# Side-chain replacements in a minibinder against an Arthrobacter ImmA/IrrE family metallo-endopeptidase

Target sequence: MKLDKIAADLGVSVREGPVPTGWWGAYDWRDHSITLVPGLAPIQYKHVFAHELGHAFYRHVGTSHRMEEQASIWAAHQLIDTPAFLEAAFGADTHIGIAAILEVMPADVETYLGSMDDRIFEQLMEVMSTIKSC

Starting binder sequence: SEELRRAAEQALREVREAHRALQAEERKLEVIQARIDLYAVYGIGGPEKLEEARQTYREIKARQNAAIQVLLQKIRNYREALQAL

Structure prediction before any mutation:
């Protein structure tokens, strides 16, 4: 639902269909379209769709490691917000457990944690220090 | 209590240290990925150099995963220290 609204706002078309071998989705800059393989489980679908939306958001042309990383970081931060992460972190001991609570792939949590710069991380710690507990 | 406040301050320092350790592994991943791209795209060094770089990537990725687990534990320790205040 959130991702469908983002796709509409970006004017990107989304369809199911074949993609290159080994891929689960693809963004085509030439016609501003996303193709997702059929049959993805809901969490996989969300993960792949958000990643391809990252390419669409940046209007990536071609492929490179940096563009893939940029799309993954964008996707993780669309799928995970700071209040939700903190609530999940209080409910689980591992990033796999946190991912289960957030209904995202463990890789999304890894990317979320690994991509925070010092400023964002300190904001997270300040939010944490102000949360009332029972 | 002053003891509890000091414990919370120490726990926060440990979270910051764990975050810096994770950032260090992230920087190493960026470097090794660039090297892998160089070897794979331009054929420099042949298949042995490419495989060595991929093995180094796997080792750094394992350390990144471990650093994530440490960071999460330090976050929980800090939460517990804050709850004790």

The target was an ImmA/IrrE family metallo-endopeptidase from Arthrobacter, and the 85-residue binder met it with two helices. On helix 1, binder Leu12, Val15, Arg16 and His19 covered the patch around target Phe121 and Met125, while binder Leu22 and Glu26 lay by target Gly114. On helix 2, binder Leu72 sat among target Thr94, His95, Ile98 and Leu113, and binder Arg76 and Arg79 reached the target stretch from Ala89 to Asp93.

All structures and binding effects described here were computed rather than measured, so however plausible, they remain predictions. Each variant was built from and compared with the best design up to that point, called the working design.

## The middle of the site: target His95, Gly114 and Phe121

Next to the starting design, the variant with Q69H and L72F was predicted to bind the target far worse. On helix 2, Gln69 had hydrogen-bonded to target His95, and Leu72 had nestled against target Ile98, Leu113 and their neighbours. The variant could not be placed reliably on the target, so its contacts were unknown. A rigid phenyl ring may have been too bulky for the leucine's space, but the two replacements were not separated. Neither was kept.

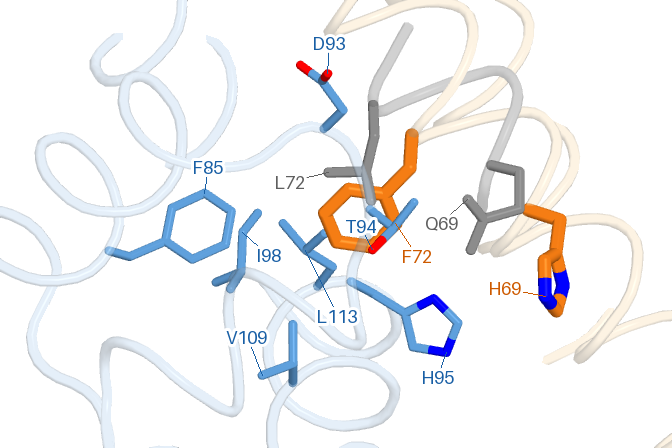
L72F and Q69H near target Phe85, Thr94, His95, Ile98 and Leu113, with old side chains in gray, new ones in orange and target residues in blue. Only one of the repeated predictions is pictured each time, with dashes for its possible hydrogen bonds; some don't hold up in repeat predictions, and the text doesn't count them.

As a result of H19F, predicted affinity was neither gained nor lost to any clear degree. His19, on helix 1, had hydrogen-bonded to the backbone of target Met116 and leaned on target Phe121. Phenylalanine cannot make that bond, but its ring lay against target Met116, Asp118 and Phe121. Broader packing plausibly made up for the missing polar contact. His19 stayed.

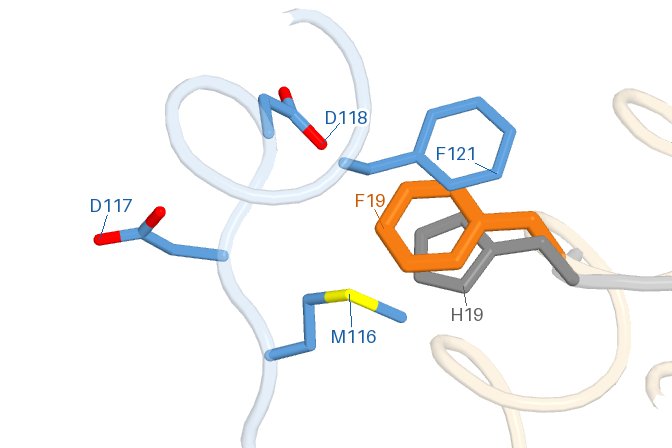
H19F beside target Met116, Asp117, Asp118 and Phe121.

Quick pass on L22I: it seemed to help predicted binding a great deal. Leu22, on helix 1, had touched target Leu113 and Gly114, whereas Ile22 touched only Gly114, so the local contacts did not explain the gain. Elsewhere, binder His19 switched its hydrogen bond from target Met116 to Asp118, binder Glu26 eased away from target Gly114, and binder Asp37 came against target Ser64 and His65. Isoleucine branches closer to the backbone than leucine, and that shape may have let the helix settle with its far end engaged. This variant became the working design.

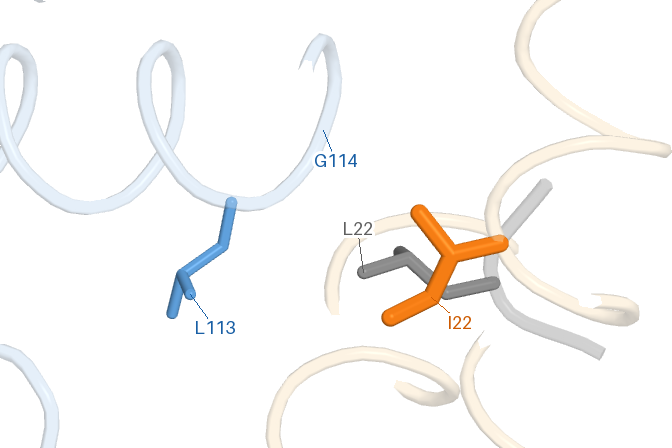
L22I beside target Leu113 and Gly114.

## The flanks: target Ile73, Phe90 and Ser64

The effect of E26F with R79H on predicted binding was positive. On helix 1, Glu26 had only grazed target Ile73 and Gly114, while Phe26 rested against target Ile73 and Ser115. An aromatic ring is a more natural partner for isoleucine than a carboxylate, which is costly to remove from water. On helix 2, His79 kept the arginine's contact with target Phe90 but lost the hydrogen bond to its backbone. Binder Gln64 also gained contact with target Gly114, and binder Leu72 with target Phe85. This comparison alone could not divide the credit, and both replacements were carried forward.

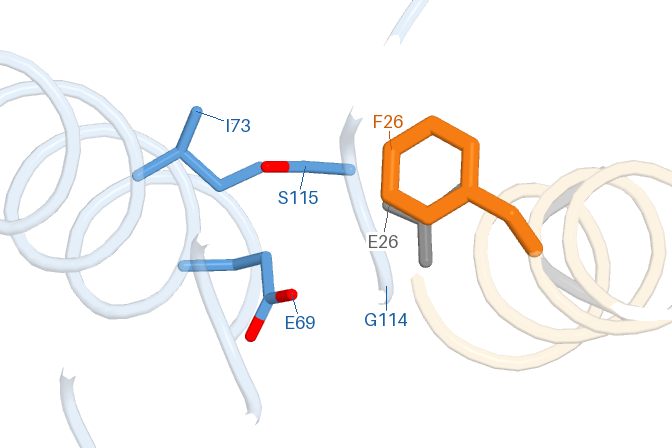
E26F among target Glu69, Ile73, Gly114 and Ser115.

With V41E, the binder was predicted to hold the target about as firmly. Val41, at the far end of helix 1, had touched Ser64 in a target loop, and Glu41 found no lasting partner. The valine contact apparently mattered little, and the glutamate could presumably stay in water. Val41 was retained.

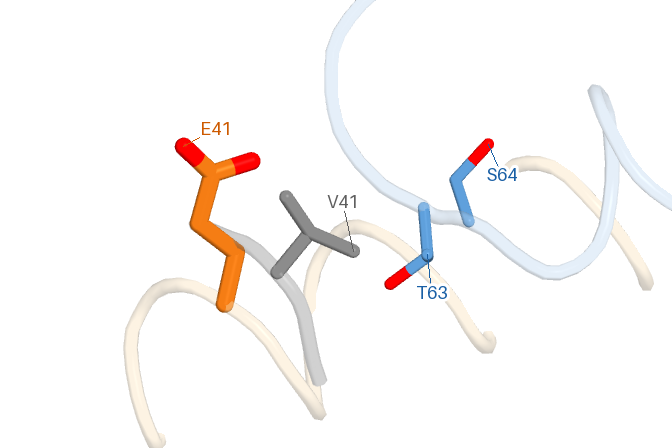
V41E near target Thr63 and Ser64.

Of the two, the working design and the variant with D37Q and H79V, the better predicted binder was the working design. Asp37, on helix 1, had touched target Ser64 and His65 and hydrogen-bonded to the backbone of target His65 and Arg66. Gln37 bonded only to His65, through backbone and side chain. On helix 2, Val79 touched target Phe90, Met128 and Lys132. A short carboxylate suits backbone NH groups, so losing it may have been the cost, although neither replacement was tested alone.

Helix 1 also shifted its contacts. Binder His19 and Ile22 engaged target Leu113, while binder Arg16, Ile22 and Gln33 lost their packing with target Phe121, Gly114 and Glu69, respectively. The pair was dropped.

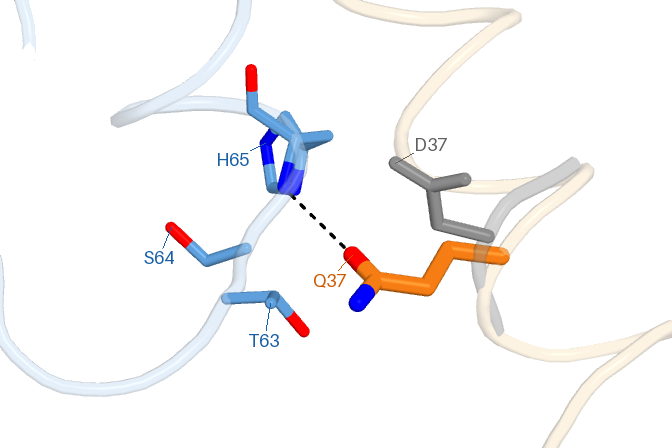
D37Q near target Thr63, Ser64 and His65, with the old binder laid onto the new pose.

## The patch from target Thr63 to Glu69

Next to the working design, the Y57N variant bound the target worse in the prediction. Tyr57, on helix 2, had set its ring against target His65 and hydrogen-bonded to target Glu69. Asn57, probably too short to span the gap, made no consistent contact. The same helix 1 shift appeared as in the preceding variant, and Tyr57 stayed.

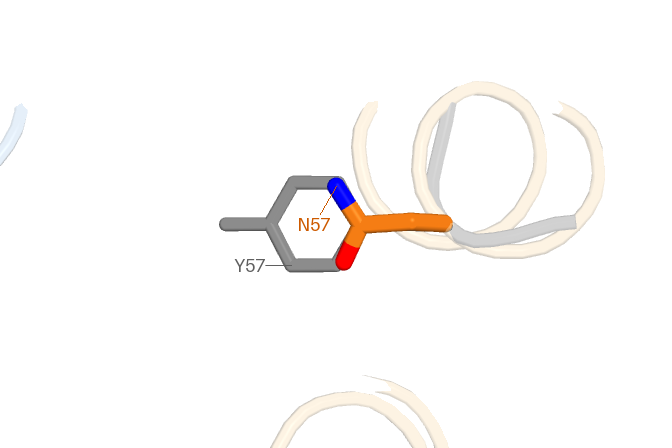
Y57N with the old binder laid onto the new pose and no target residue close enough to be drawn.

As a result of Q33N, computed affinity was essentially unchanged. Gln33, on helix 1, had lain against target His65 and Glu69, and the shorter Asn33 reached only His65. Binder Tyr57 also lost its contacts with those target residues, which suggested that this patch could loosen somewhat without penalty. The working design kept Gln33.

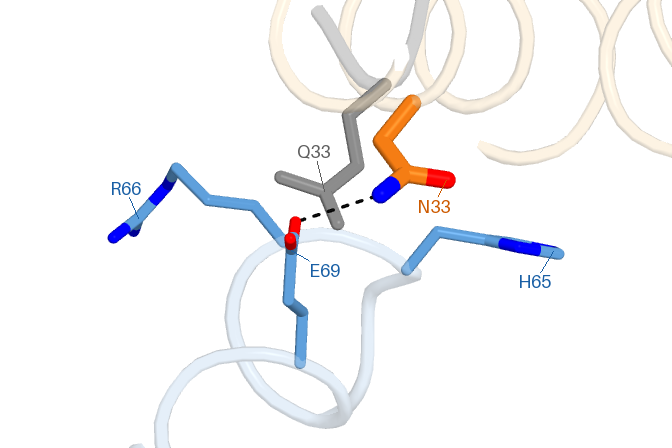
Q33N beside target His65, Arg66 and Glu69.

Quick pass on Y57L: it seemed to hurt modelled binding. Like asparagine, leucine gave up the tyrosine's contacts with target His65 and Glu69, found no stable substitute, and came with the helix 1 shift. Hydrophobic character alone was apparently insufficient here, which pointed to the reach, flat ring or hydroxyl of tyrosine. The replacement was discarded.

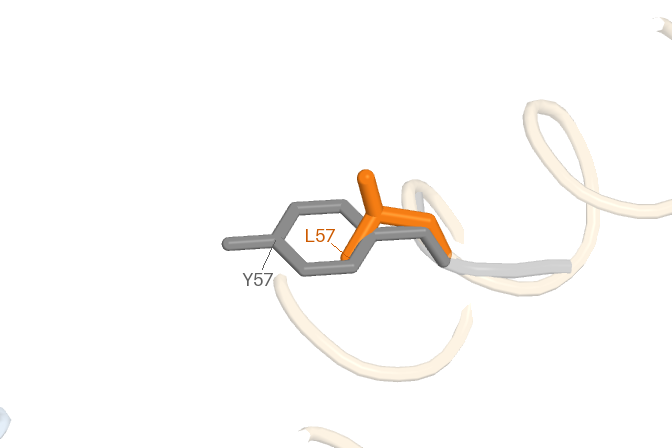
Y57L with the old binder overlaid on the new pose and no target residue near enough to show.

The effect of V41N on predicted binding was neutral. Where binder Val41 had rested on target Ser64, Asn41 just brushed target Thr63 and Ser64. With a hydrophobic, an acidic and a neutral polar side chain faring alike, this position looked peripheral. Val41 again stayed.

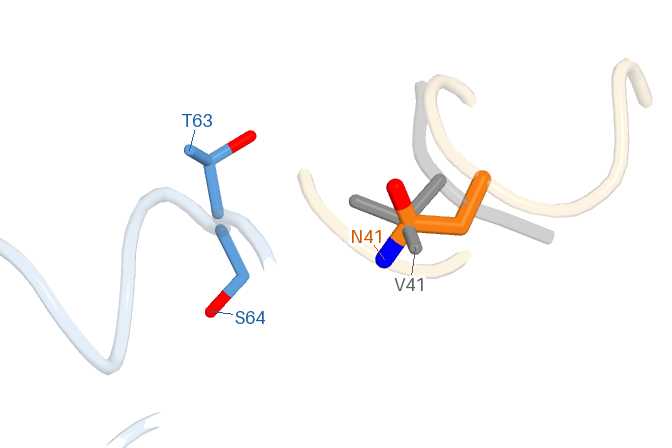
V41N near target Thr63 and Ser64.

## Helix 2 against target Glu110 and the Asp93 loop

With N65H, the binder was expected to hold the target about as firmly as before. Binder Asn65 had only skimmed target Glu110, and the new histidine lay against that residue and hydrogen-bonded to it. Elsewhere, binder Asp37 gained a hydrogen bond to target Ser64, and binder Tyr57 lost its bond to target Glu69. Surface hydrogen bonds often do little more than replace bonds to water, which may explain the tie. The replacement was not adopted.

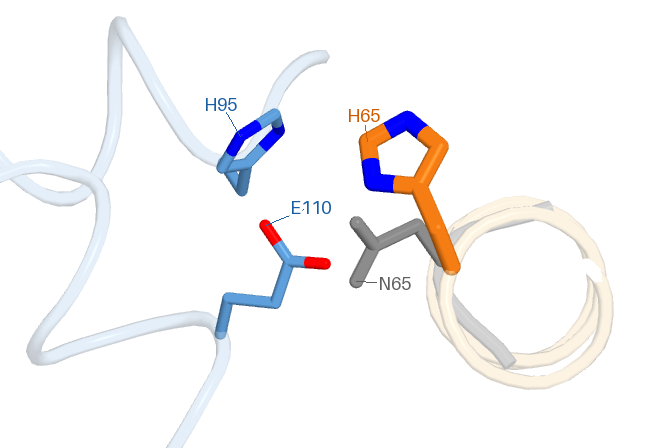
Binder replacement N65H near target His95 and Glu110.

Of the two, the working design and the variant with Q69T and R76H, neither was clearly the better predicted binder. Thr69 lost the glutamine's hydrogen bond to target His95. Arg76 had formed a salt bridge with target Asp93 and bonded to the backbone of target Ala92 and Asp93, whereas His76 bonded to the backbone of target Ala89 and Ala92. Unless the replacements offset each other, both the salt bridge and the His95 bond were dispensable. The working design was unchanged.

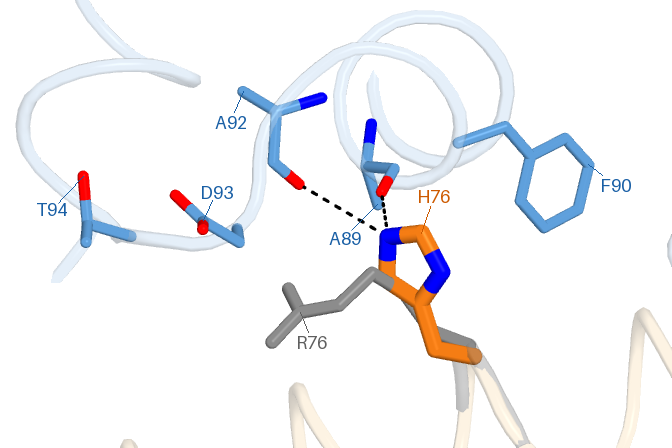
R76H among target Ala89, Phe90, Ala92, Asp93 and Thr94.

## Helix 1 over target Gly114

Next to the working design, the variant with H19V and I22R was computed to bind far worse. Val19 still touched target Phe121 but could not make the histidine's bond to the target Met116 backbone. Arg22 kept the isoleucine's contact with target Gly114 and added hydrogen bonds to the backbone of target Leu113, Gly114 and Met116.

Farther along the helix, however, binder Gln23 lost its bond to target Asp118, and binder Asp37 and Val41 lost their packing with target His65 and Ser64. A long, charged side chain in a close-fitting spot may have cost more than its bonds returned, though Val19 could share the blame. Both were rejected.

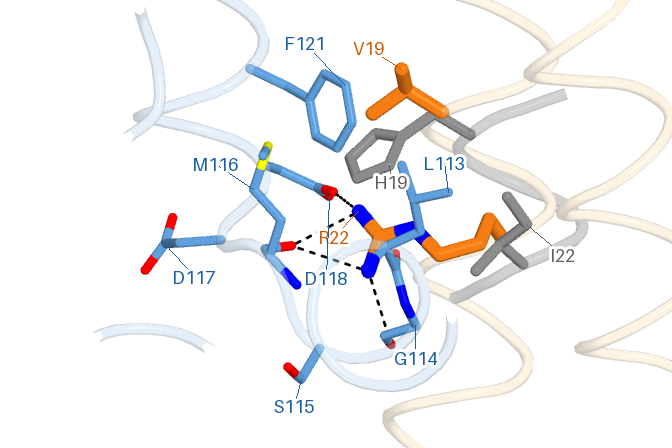
I22R and H19V beside the target stretch from Leu113 to Asp118 and target Phe121.

As a result of F26E, predicted affinity was lost. Restoring the glutamate exchanged the ring's packing against target Ile73 and Ser115 for glancing contacts, and binder Gln64 no longer rested on target Gly114. Because binder His79 remained, this variant isolated position 26 and showed that phenylalanine contributed in its own right, probably by covering nonpolar surface. Phe26 stayed.

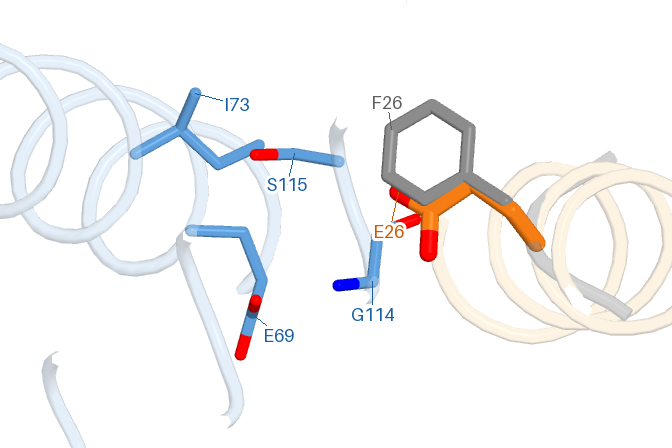
F26E among target Glu69, Ile73, Gly114 and Ser115.

## Helix 2 against target His65 and His95

Quick pass on Y57F: it seemed binding-neutral in the prediction. Phe57 kept the ring against target His65 but had no hydroxyl to offer target Glu69. Binder Asp37 gained a bond to target Ser64, and binder Arg76 lost its salt bridge with target Asp93. Set beside the asparagine and leucine results, this suggested that the aromatic ring was the useful part. Since Q33N had removed the ring's target contact without penalty, it may also have supported the binder's own shape. Tyr57 was retained.

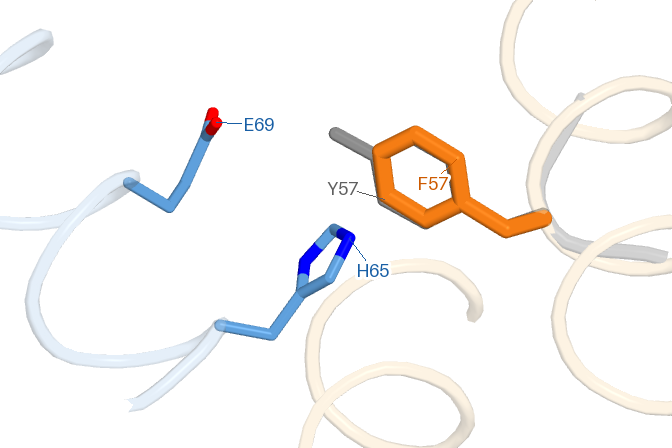
Y57F beside target His65 and Glu69.

The effect of Q69R on computed binding was negative. Binder Gln69 had hydrogen-bonded to target His95, and Arg69 settled on no target residue. That loss alone was a poor explanation, because threonine had also given up the bond in a paired variant that tied. Arginine's length or charge may instead have disturbed the fit, and the helix 1 shift toward target Leu113 appeared again. Gln69 stayed.

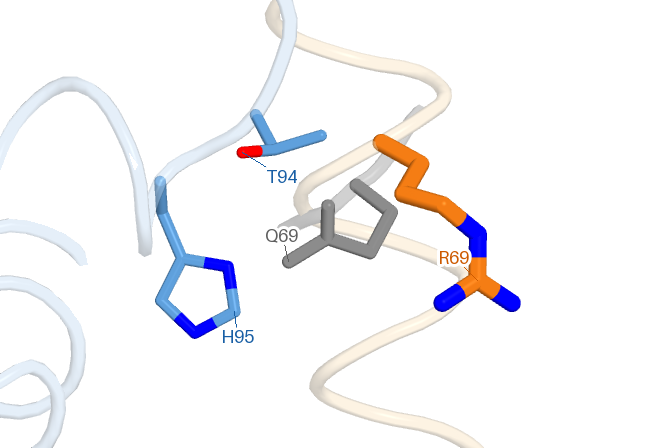
Q69R near target Thr94 and His95.

## The whole interface

The best design overall carried L22I, E26F and R79H. It was predicted to bind far better than the start, and its interface was modelled with confidence.

Final binder sequence: SEELRRAAEQALREVREAHRAIQAEFRKLEVIQARIDLYAVYGIGGPEKLEEARQTYREIKARQNAAIQVLLQKIRNYHEALQAL

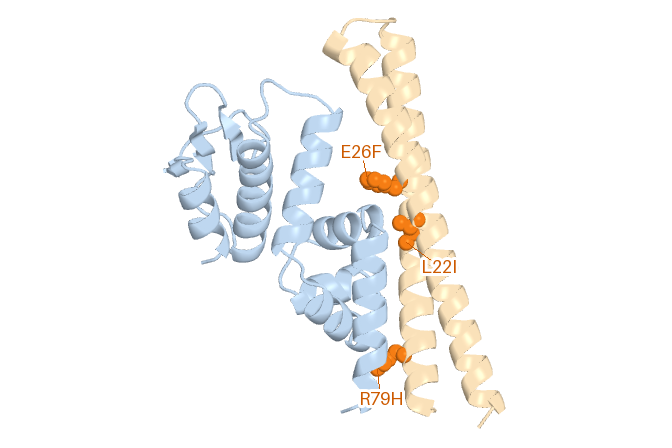
The whole final complex, with the target in pale blue, the binder in pale orange and the side chains that differ from the start as orange spheres.

The predictions favored a binder whose first helix stayed engaged all the way from target Met125 to target Ser64. The clearest preferences were isoleucine at binder position 22 over target Gly114, phenylalanine at 26 against target Ile73, and an aromatic ring at 57 by target His65. Position 19 accepted either histidine or phenylalanine against target Phe121. Binder Asp37 at the target backbone and Leu72 in its largely hydrophobic niche also looked worth keeping, though that evidence came from paired replacements. Binder Leu12, Val15, Ile75, Tyr78 and Leu82 covered target Phe121, Met125 and Met128, but were never varied.

Binder positions 33, 41, 65 and 76 tolerated what was tried, and the preference at 79 remained unresolved. The predictions disfavored glutamate at 26, asparagine or leucine at 57 and arginine at 69, along with the pairs Q69H with L72F, D37Q with H79V, and H19V with I22R. Overall, they favored side chains whose shape fitted the site, and extra hydrogen bonds alone were no sign of improvement.